# A helical minibinder for a macadamia DOUBLE-STRAND BREAK FORMATION protein

A methionine sat at the centre of the site, on a largely helical surface of DOUBLE-STRAND BREAK FORMATION isoform X1 from Macadamia integrifolia. A 65-residue minibinder covered it with its second and third helices. Nothing was measured experimentally; all structures and binding effects were computational predictions.

Target sequence, possibly a single domain: MCQVSGTVAERTSLFRSQVENRRLNEGTLQILESVLTSKDVKSLLEIRSCLSEFVRSELAYILQEIAEKTVEQKLSVLEFFVRTFALVGHVESCLMLRYEALILRQHKSTTHLWLHVSYEEWLAFAERSLNNGFYSIAVKIVVGVVDMQKLELNPSMTVDRAIQRTKTCAADPL

Starting binder: MARERLRRLAAFFKTTPSFQFAAYLLEDYLERNGDDEDDDESDEEFLDQLEWIIEVEGAFEIIRR

Folding the sequences together gives this model.
């Protein structure tokens, strides 16, 4: 039976405690990184599996808890978990959360203009998806980028249509 | 068995536009592993993961409001 280092066990417990206390910050990520730089290859695989399951369970609860938070707070939580899943090597969850963060930004960009997701950001996600073997996701994103770029090329037509409707309503005779 | 359940989920996703990421992920999995009928253990592992992804993605409908 492989014996896990006491220092690694202590840091693993500390990481769990930080997440359970909702301290989702850079310090907590640094603890996780220190755990995952262990030289014990067998122990590392077991630790990655246990931490991956823990993080997946906590994410489900945390998403419900942040429903009423600001979009900035929501994105901060998502970034923590994106980095966490990247560290533990859970590629599908990492991609899912990156996707959902981009979708959240795009949905909120109508009232929070600084959250706009550029076509370069979408293409970077598509490239990341391809590099990890997710062809169908990448294709869907590329199609969406083409549609988004068409909107950016003709923004004045949309504004002109809205202005014309306003003028029509204001000019309504009685 | 797990492969059959995955194919049923794929058909369900085609008629239900919710769960876009789960649908994309399943489509990718089936395209990559469509001819590997002897790998039930991999299909069971993927199905477990997919079910969690569906649960989480459902939560994002609330998050986006």
């Amino acid at each position: 039976m492989c014996q896990v280092s006491g220092t690694v066990a202590e840091r693993t417990s500390l990481f769990r405690s930080q997440v359970e206390n909702r301290r989702l910050n850079e310090g907590t990520l640094q603890i996780l990184e220190s755990v995952l730089t262990s030289k014990d290859v067998k122990s590392l695989l077991e630790i990655r599996s246990c931490l991956s399951e823990f993080v997946r369970s906590e994410l489900a609860y945390i998403l419900q808890e942040i429903a009423e938070k600001t979009v900035e707070q929501k994105l901060s939580v998502l970034e923590f978990f994106v980095r966490t899943f990247a560290l533990v090597g859970h590629v599908e969850s990492c991609l899912m959360l990156r996707y959902e963060a981009l979708i959240l930004r795009q949905h909120k960009s109508t009232t929070h203009l600084w959250l706009h997701v550029s076509y370069e950001e979408w293409l970077a996600f598509a490239e990341r998806s391809l590099n990890n073997g997710f062809y169908s996701i990448a294709v869907k994103i590329v199609v969406g980028v083409v549609d988004m770029q068409k909107l950016e090329l003709n923004p004045s037509m949309t504004v002109d249509r809205a202005i014309q409707r306003t003028k029509t309503c204001a000019a309504d005779p009685l | 068995m797990a492969r059959e359940r995955l194919r049923r989920l794929a058909a369900f996703f085609k008629t239900t536009p919710s769960f876009q990421f789960a649908a994309y992920l399943l489509e990718d999995y089936l395209e990559r592993n469509g001819d590997d009928e002897d790998d039930d253990e991999s299909d069971e592992e993927f199905l477990d993961q997919l079910e969690w992804i569906i649960e989480v993605e459902g939560a994002f409908e609330i998050i986006r409001r």

Each mutant was made from the template, the best design at that point, and compared with it. All replacements were in the binder.

## The site's margins and the Met96 patch

The first mutant was Arg32Tyr + Arg64Asn. Arg32 had grazed target Gly133 and Phe134, while Arg64 had formed a salt bridge with target Glu100 and lain along Ile103, Leu104 and His107. The predicted grip on the target loosened. Tyr32 found no stable partner, and Asn64 made only a backbone hydrogen bond with His107. Lost nonpolar contact may have contributed, but neither replacement was isolated.

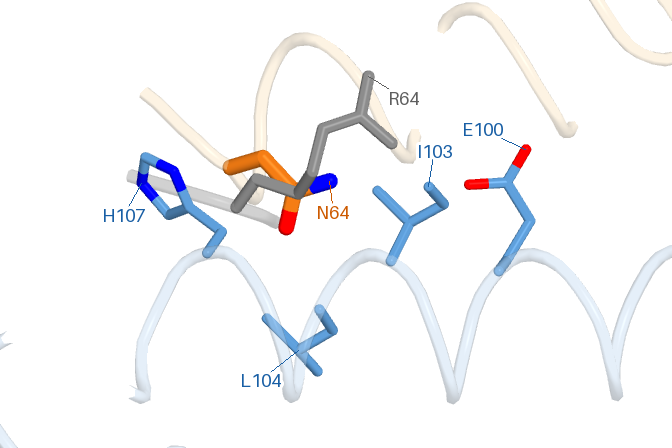
Arg64Asn near target Glu100, Ile103, Leu104 and His107, with the old side chain gray, the new one orange and target residues blue. In every panel, a dashed line is a polar contact in that particular model; the text counts only contacts that most of the models share.

Phe21Tyr added a hydroxyl to a helix 2 ring that had rested against target Leu95, Met96, Tyr99 and Ile137. The computed verdict was impaired binding. Tyr21 hydrogen-bonded to the Met96 backbone but lost Leu95, and binder Trp52 lost Met96. Accommodating the hydroxyl may have disturbed the packing in this template.

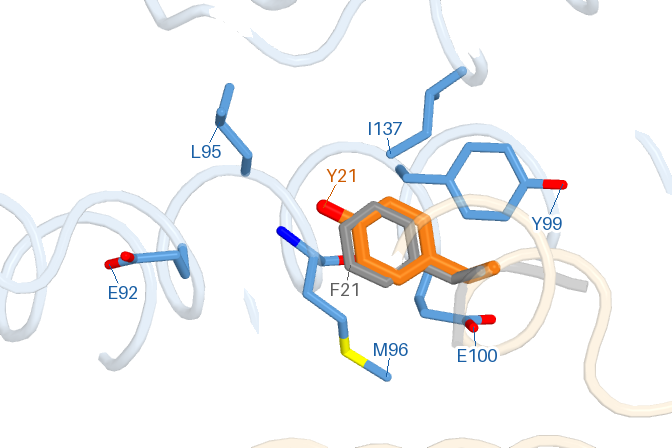
Phe21Tyr with target Leu95, Met96, Tyr99 and Ile137.

Asp28Thr was examined next. Asp28, on helix 2, had touched target Phe134 and Ser136 and hydrogen-bonded to the backbone of Tyr135 and Ser136. Predicted binding was greatly diminished, and the complex could not be modelled reliably. A carboxylate suits the exposed backbone amides at the start of a target helix, a role threonine probably could not fill.

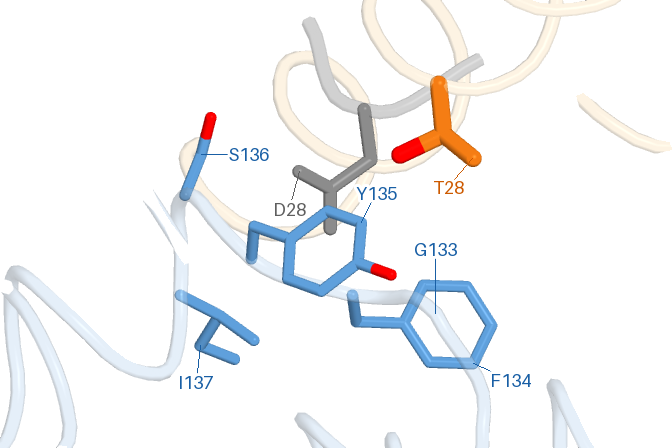
Asp28Thr with target Phe134, Tyr135, Ser136 and Ile137.

Arg64Met removed the helix 3 charge paired with target Glu100. Modelling suggested essentially unchanged binding. Met64 kept the contacts with target Ile103, Leu104 and His107 and made backbone hydrogen bonds with His107 and Lys108. A long side chain thus appeared able to serve without the salt bridge.

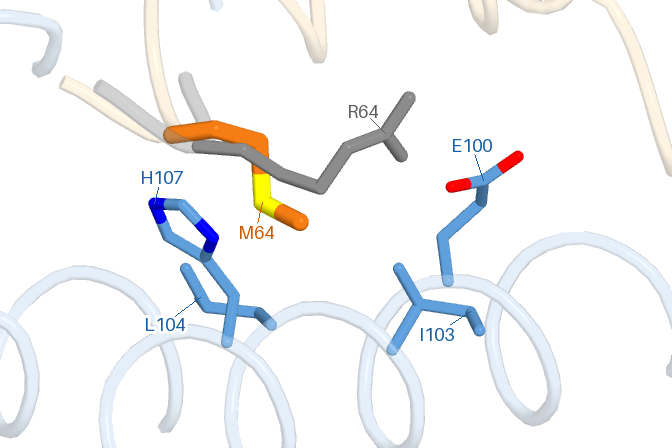
Arg64Met with target Glu100, Ile103, Leu104 and His107.

Phe21Ile put a branched side chain in place of the ring on the target's Met96 patch. For predicted binding, it was very harmful. Ile21 still reached target Met96, Tyr99 and Ile137, though not Leu95. It probably filled the space less well than a flat ring.

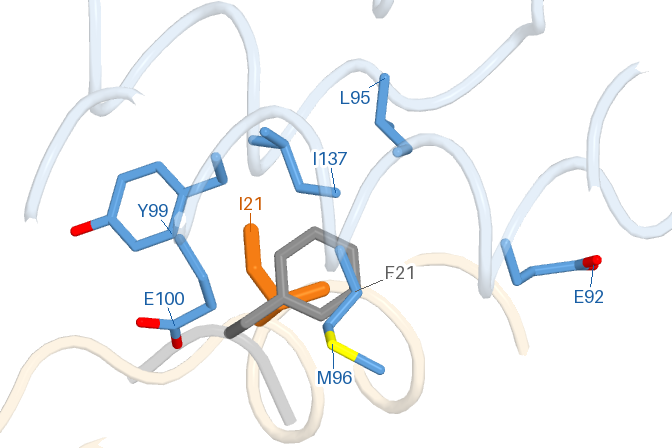
Phe21Ile with target Leu95, Met96, Tyr99 and Ile137.

## The leucine-rich surface beneath helix 3

The binder was then altered by Phe60Arg + Ile63Val. Phe60 had contacted target Leu63, Leu78, Leu97 and Glu100; Ile63 had met target Leu63, Ile66 and Lys74. The predicted grip loosened sharply, and no dependable bound arrangement emerged. Burying a charge among leucines was a plausible cause, although the smaller valine may have contributed.

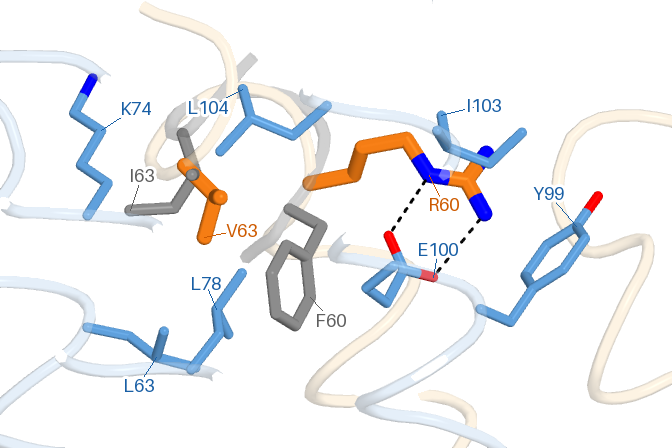
Phe60Arg + Ile63Val with target Leu63, Lys74, Leu78 and Glu100.

Ile63Ala shortened the side chain lying against target Leu63, Ile66 and Lys74. The computed verdict was severe impairment. Ala63 only brushed Lys74, and binder Phe60 lost target Leu97. A methyl group was probably too small to cover this nonpolar surface.

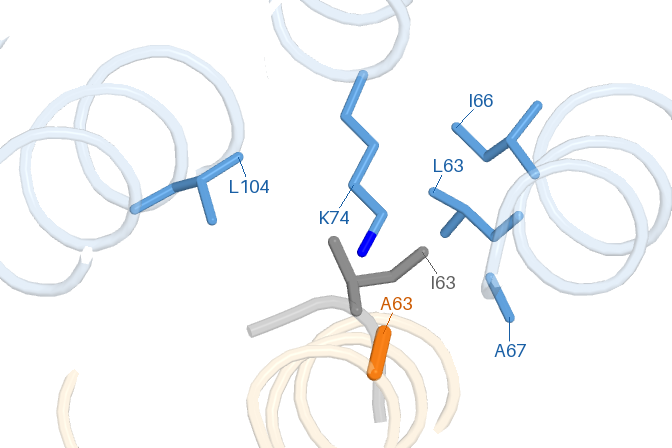
Ile63Ala with target Leu63, Ile66 and Lys74.

Phe60Met was examined at the position facing target Leu63, Leu78, Leu97 and Glu100. Predicted binding was enhanced, and this mutant became the template. Met60 kept these partners except Leu97, while binder Val56 gained target Leu59. The flexible side chain may have let helix 3 settle more comfortably than the rigid ring had.

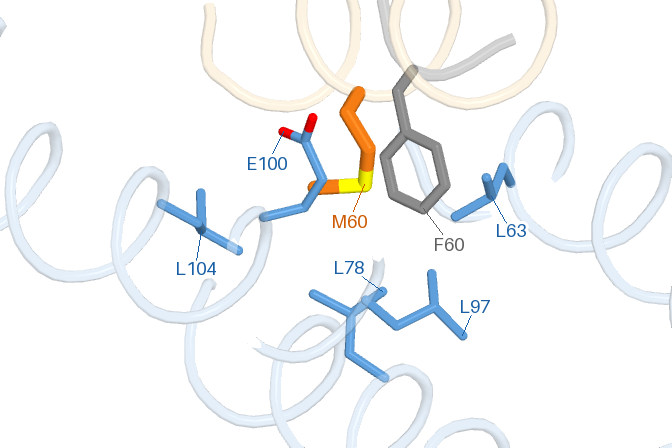
Phe60Met with target Leu63, Leu78, Leu97 and Glu100.

## The polar rim and the helix 2 face

Gln49His replaced a helix 3 residue that had touched and hydrogen-bonded to target Glu92. Modelling suggested poorer binding. His49 preserved both interactions and also reached target His90, so the contacts did not explain the decline.

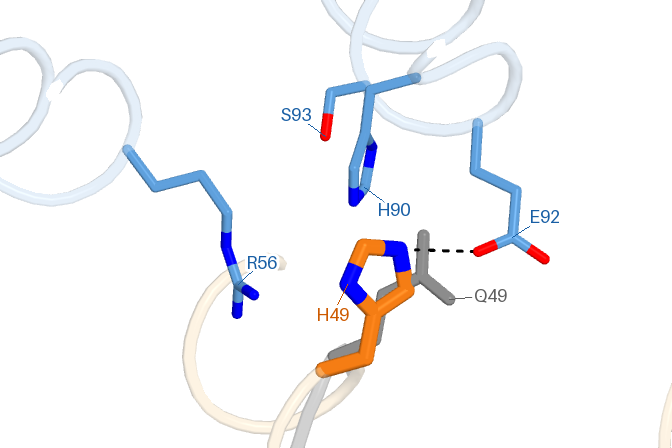
Gln49His with target Arg56, His90, Glu92 and Ser93.

Arg32Asp + Asp48Ser changed peripheral residues that had skimmed target Gly133 and Phe134, and target Arg56, respectively. For predicted binding, the pair was harmful. Asp32 had no lasting contact, Ser48 stayed marginal, and binder Leu25 lost target Glu92. Removing a negative charge near Arg56 may have mattered, but the effects could not be separated.

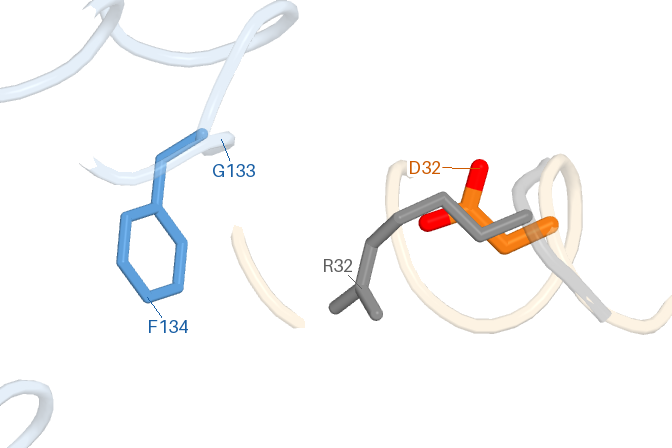
Arg32Asp with target Gly133 and Phe134.

The binder was next altered by Phe21Tyr + Leu25Tyr. Phe21 had occupied the target's Met96 patch, and Leu25, a turn away, had touched target Glu92 and Phe134. The predicted grip tightened, and both replacements entered the template alongside Met60. Tyr21 contacted target Met96, Tyr99 and Ile137, and Tyr25 kept the leucine's partners. Binder Asp28 gained a hydrogen bond to the target Ile137 backbone, and binder Asp48 a salt bridge with target Arg56. Because Phe21Tyr alone had been unfavorable in the earlier template, the gain probably came from Tyr25 or the combination.

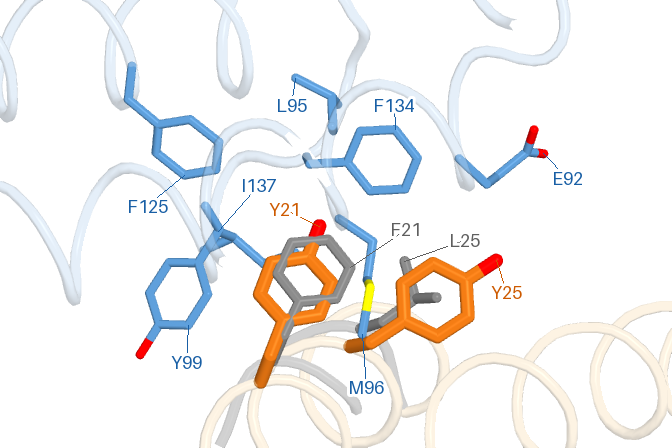
Phe21Tyr + Leu25Tyr with target Glu92, Met96, Tyr99, Phe134 and Ile137.

Asp28Asn neutralized the residue now hydrogen-bonded to the backbone of target Tyr135, Ser136 and Ile137. The computed verdict was impairment. Asn28 held the Tyr135 and Ser136 bonds but lost Ile137. Exchanging an acceptor oxygen for a donor group likely made a poorer match to the backbone amides.

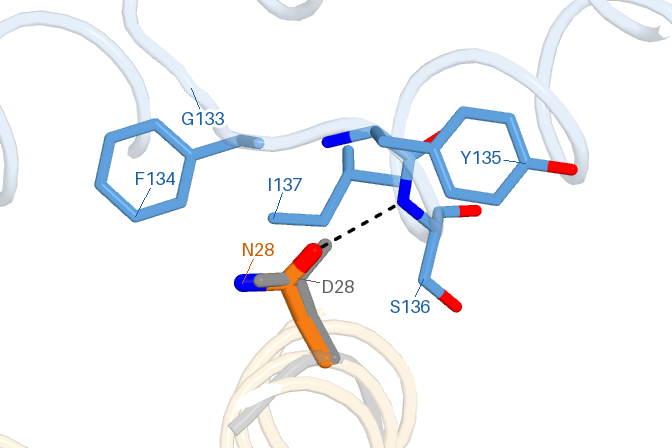
Asp28Asn with target Phe134, Tyr135, Ser136 and Ile137.

Asp28Asn + Arg64Leu was then examined, changing both that backbone ligand and the arginine spanning target Glu100, Ile103, Leu104 and His107. Predicted binding was diminished. Asn28 again lacked the hydrogen bond to target Ile137, while Leu64 kept Leu104 and His107 but lost Glu100 and Ile103. Asp28Asn had been unfavorable alone, so the leucine's share remained uncertain.

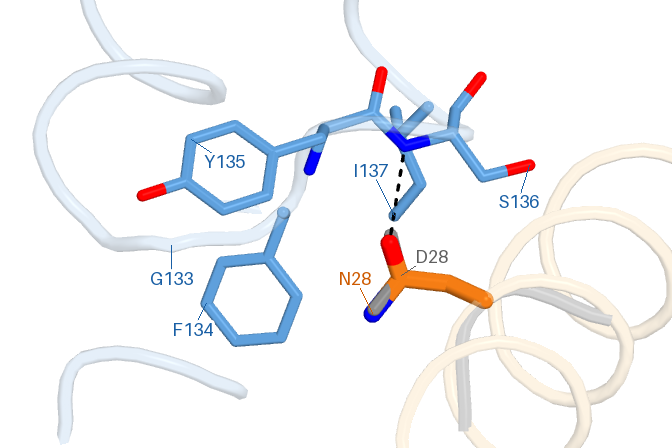
Asp28Asn, from the double mutant, with target Tyr135, Ser136 and Ile137.

Tyr21Gly + Ala59Asn removed the ring against target Met96, Tyr99 and Ile137 and enlarged an alanine touching target Leu63. Modelling suggested much poorer binding. Gly21 scarcely reached Tyr99, although binder Tyr25 picked up Met96 and Ile137. Asn59 kept Leu63 and hydrogen-bonded to the target Ala60 backbone. The missing ring and glycine's low helix propensity were plausible causes, but Asn59 was not tested separately.

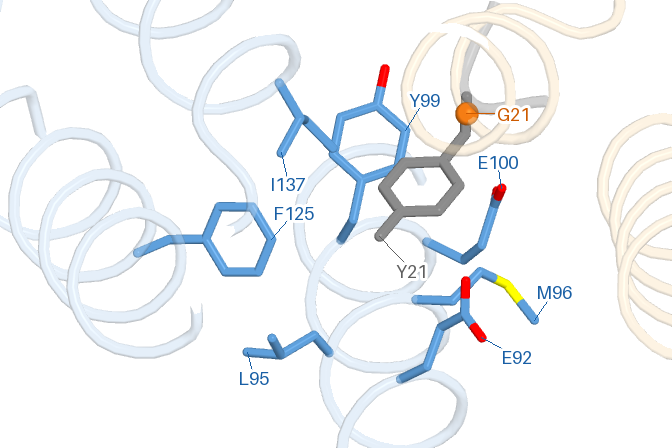
Tyr21Gly with target Met96, Tyr99 and Ile137.

Tyr21Met exchanged the same ring, with its contacts to target Met96, Tyr99 and Ile137, for a flexible chain. For predicted binding, this was very harmful. Met21 retained those partners, but binder Glu31 lost its hydrogen bond to target Ser136. As with isoleucine, reaching the same residues apparently did not substitute for aromatic shape.

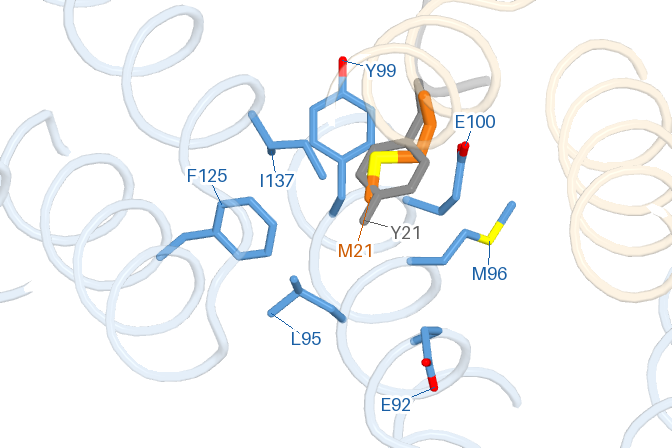
Tyr21Met with target Met96, Tyr99 and Ile137.

## Helix 3 near target Lys74 and Glu100

The binder was altered by Ile63Leu, where isoleucine had contacted target Ile66, Ala67 and Lys74. The predicted grip stayed much as it was, and the template was retained. The leucine touched target Leu63, Ile66 and Ala67 and preserved the backbone hydrogen bond with Lys74. Similar nonpolar bulk probably sufficed.

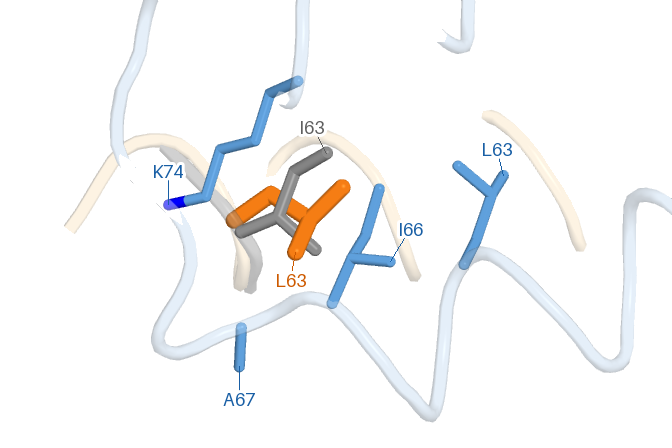
Ile63Leu with target Leu63, Ile66, Ala67 and Lys74.

Glu57His + Ile63Val replaced a glutamate lying near the like charge of target Glu100, and the isoleucine against target Ile66, Ala67 and Lys74. The computed verdict was impairment. His57 hydrogen-bonded to Glu100; Val63 gained target Leu63 but lost Ala67. Reduced bulk may have outweighed relief of the repulsion, though neither replacement was isolated.

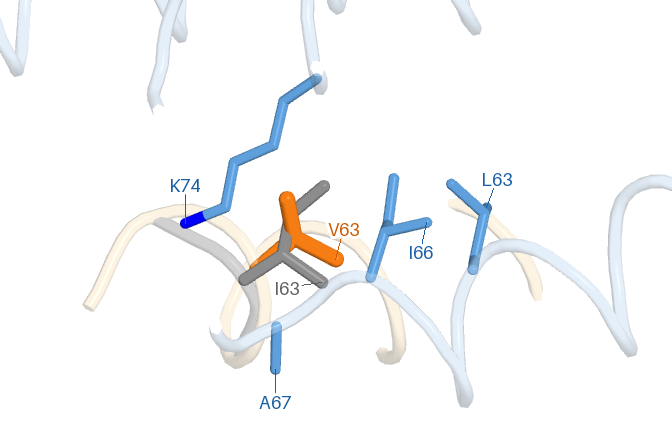
Ile63Val, from the double mutant, with target Leu63, Ile66, Ala67 and Lys74.

## The interface as a whole

The best design carried Phe21Tyr + Leu25Tyr + Phe60Met. Its interface was modelled with confidence, and its predicted binding far exceeded that of the starting binder.

Final binder: MARERLRRLAAFFKTTPSFQYAAYYLEDYLERNGDDEDDDESDEEFLDQLEWIIEVEGAMEIIRR

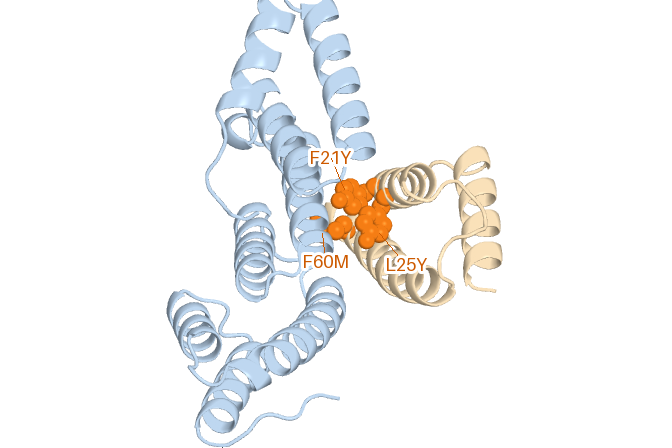
The final complex, with the target pale blue, the binder pale orange and side chains differing from the start as orange spheres.

On binder helix 2, the predictions favored an aromatic ring at position 21 against target Met96, Tyr99 and Ile137, with tyrosine succeeding in the company of Tyr25 beside target Glu92 and Phe134. They favored aspartate at 28, facing the target backbone from Tyr135 to Ile137.

On binder helix 3, they favored methionine at 60 among the target's leucines, isoleucine or leucine at 63, glutamine over histidine at 49, and a long side chain at 64, where arginine and methionine served about equally. Binder Trp52, Ile53 and Val56 also supplied nonpolar contact but were never varied.

The predictions argued against a non-aromatic residue at binder position 21, threonine or asparagine at 28, and alanine at 63. Arginine at 60 and valine at 63 were also suspect, although both appeared only in double mutants.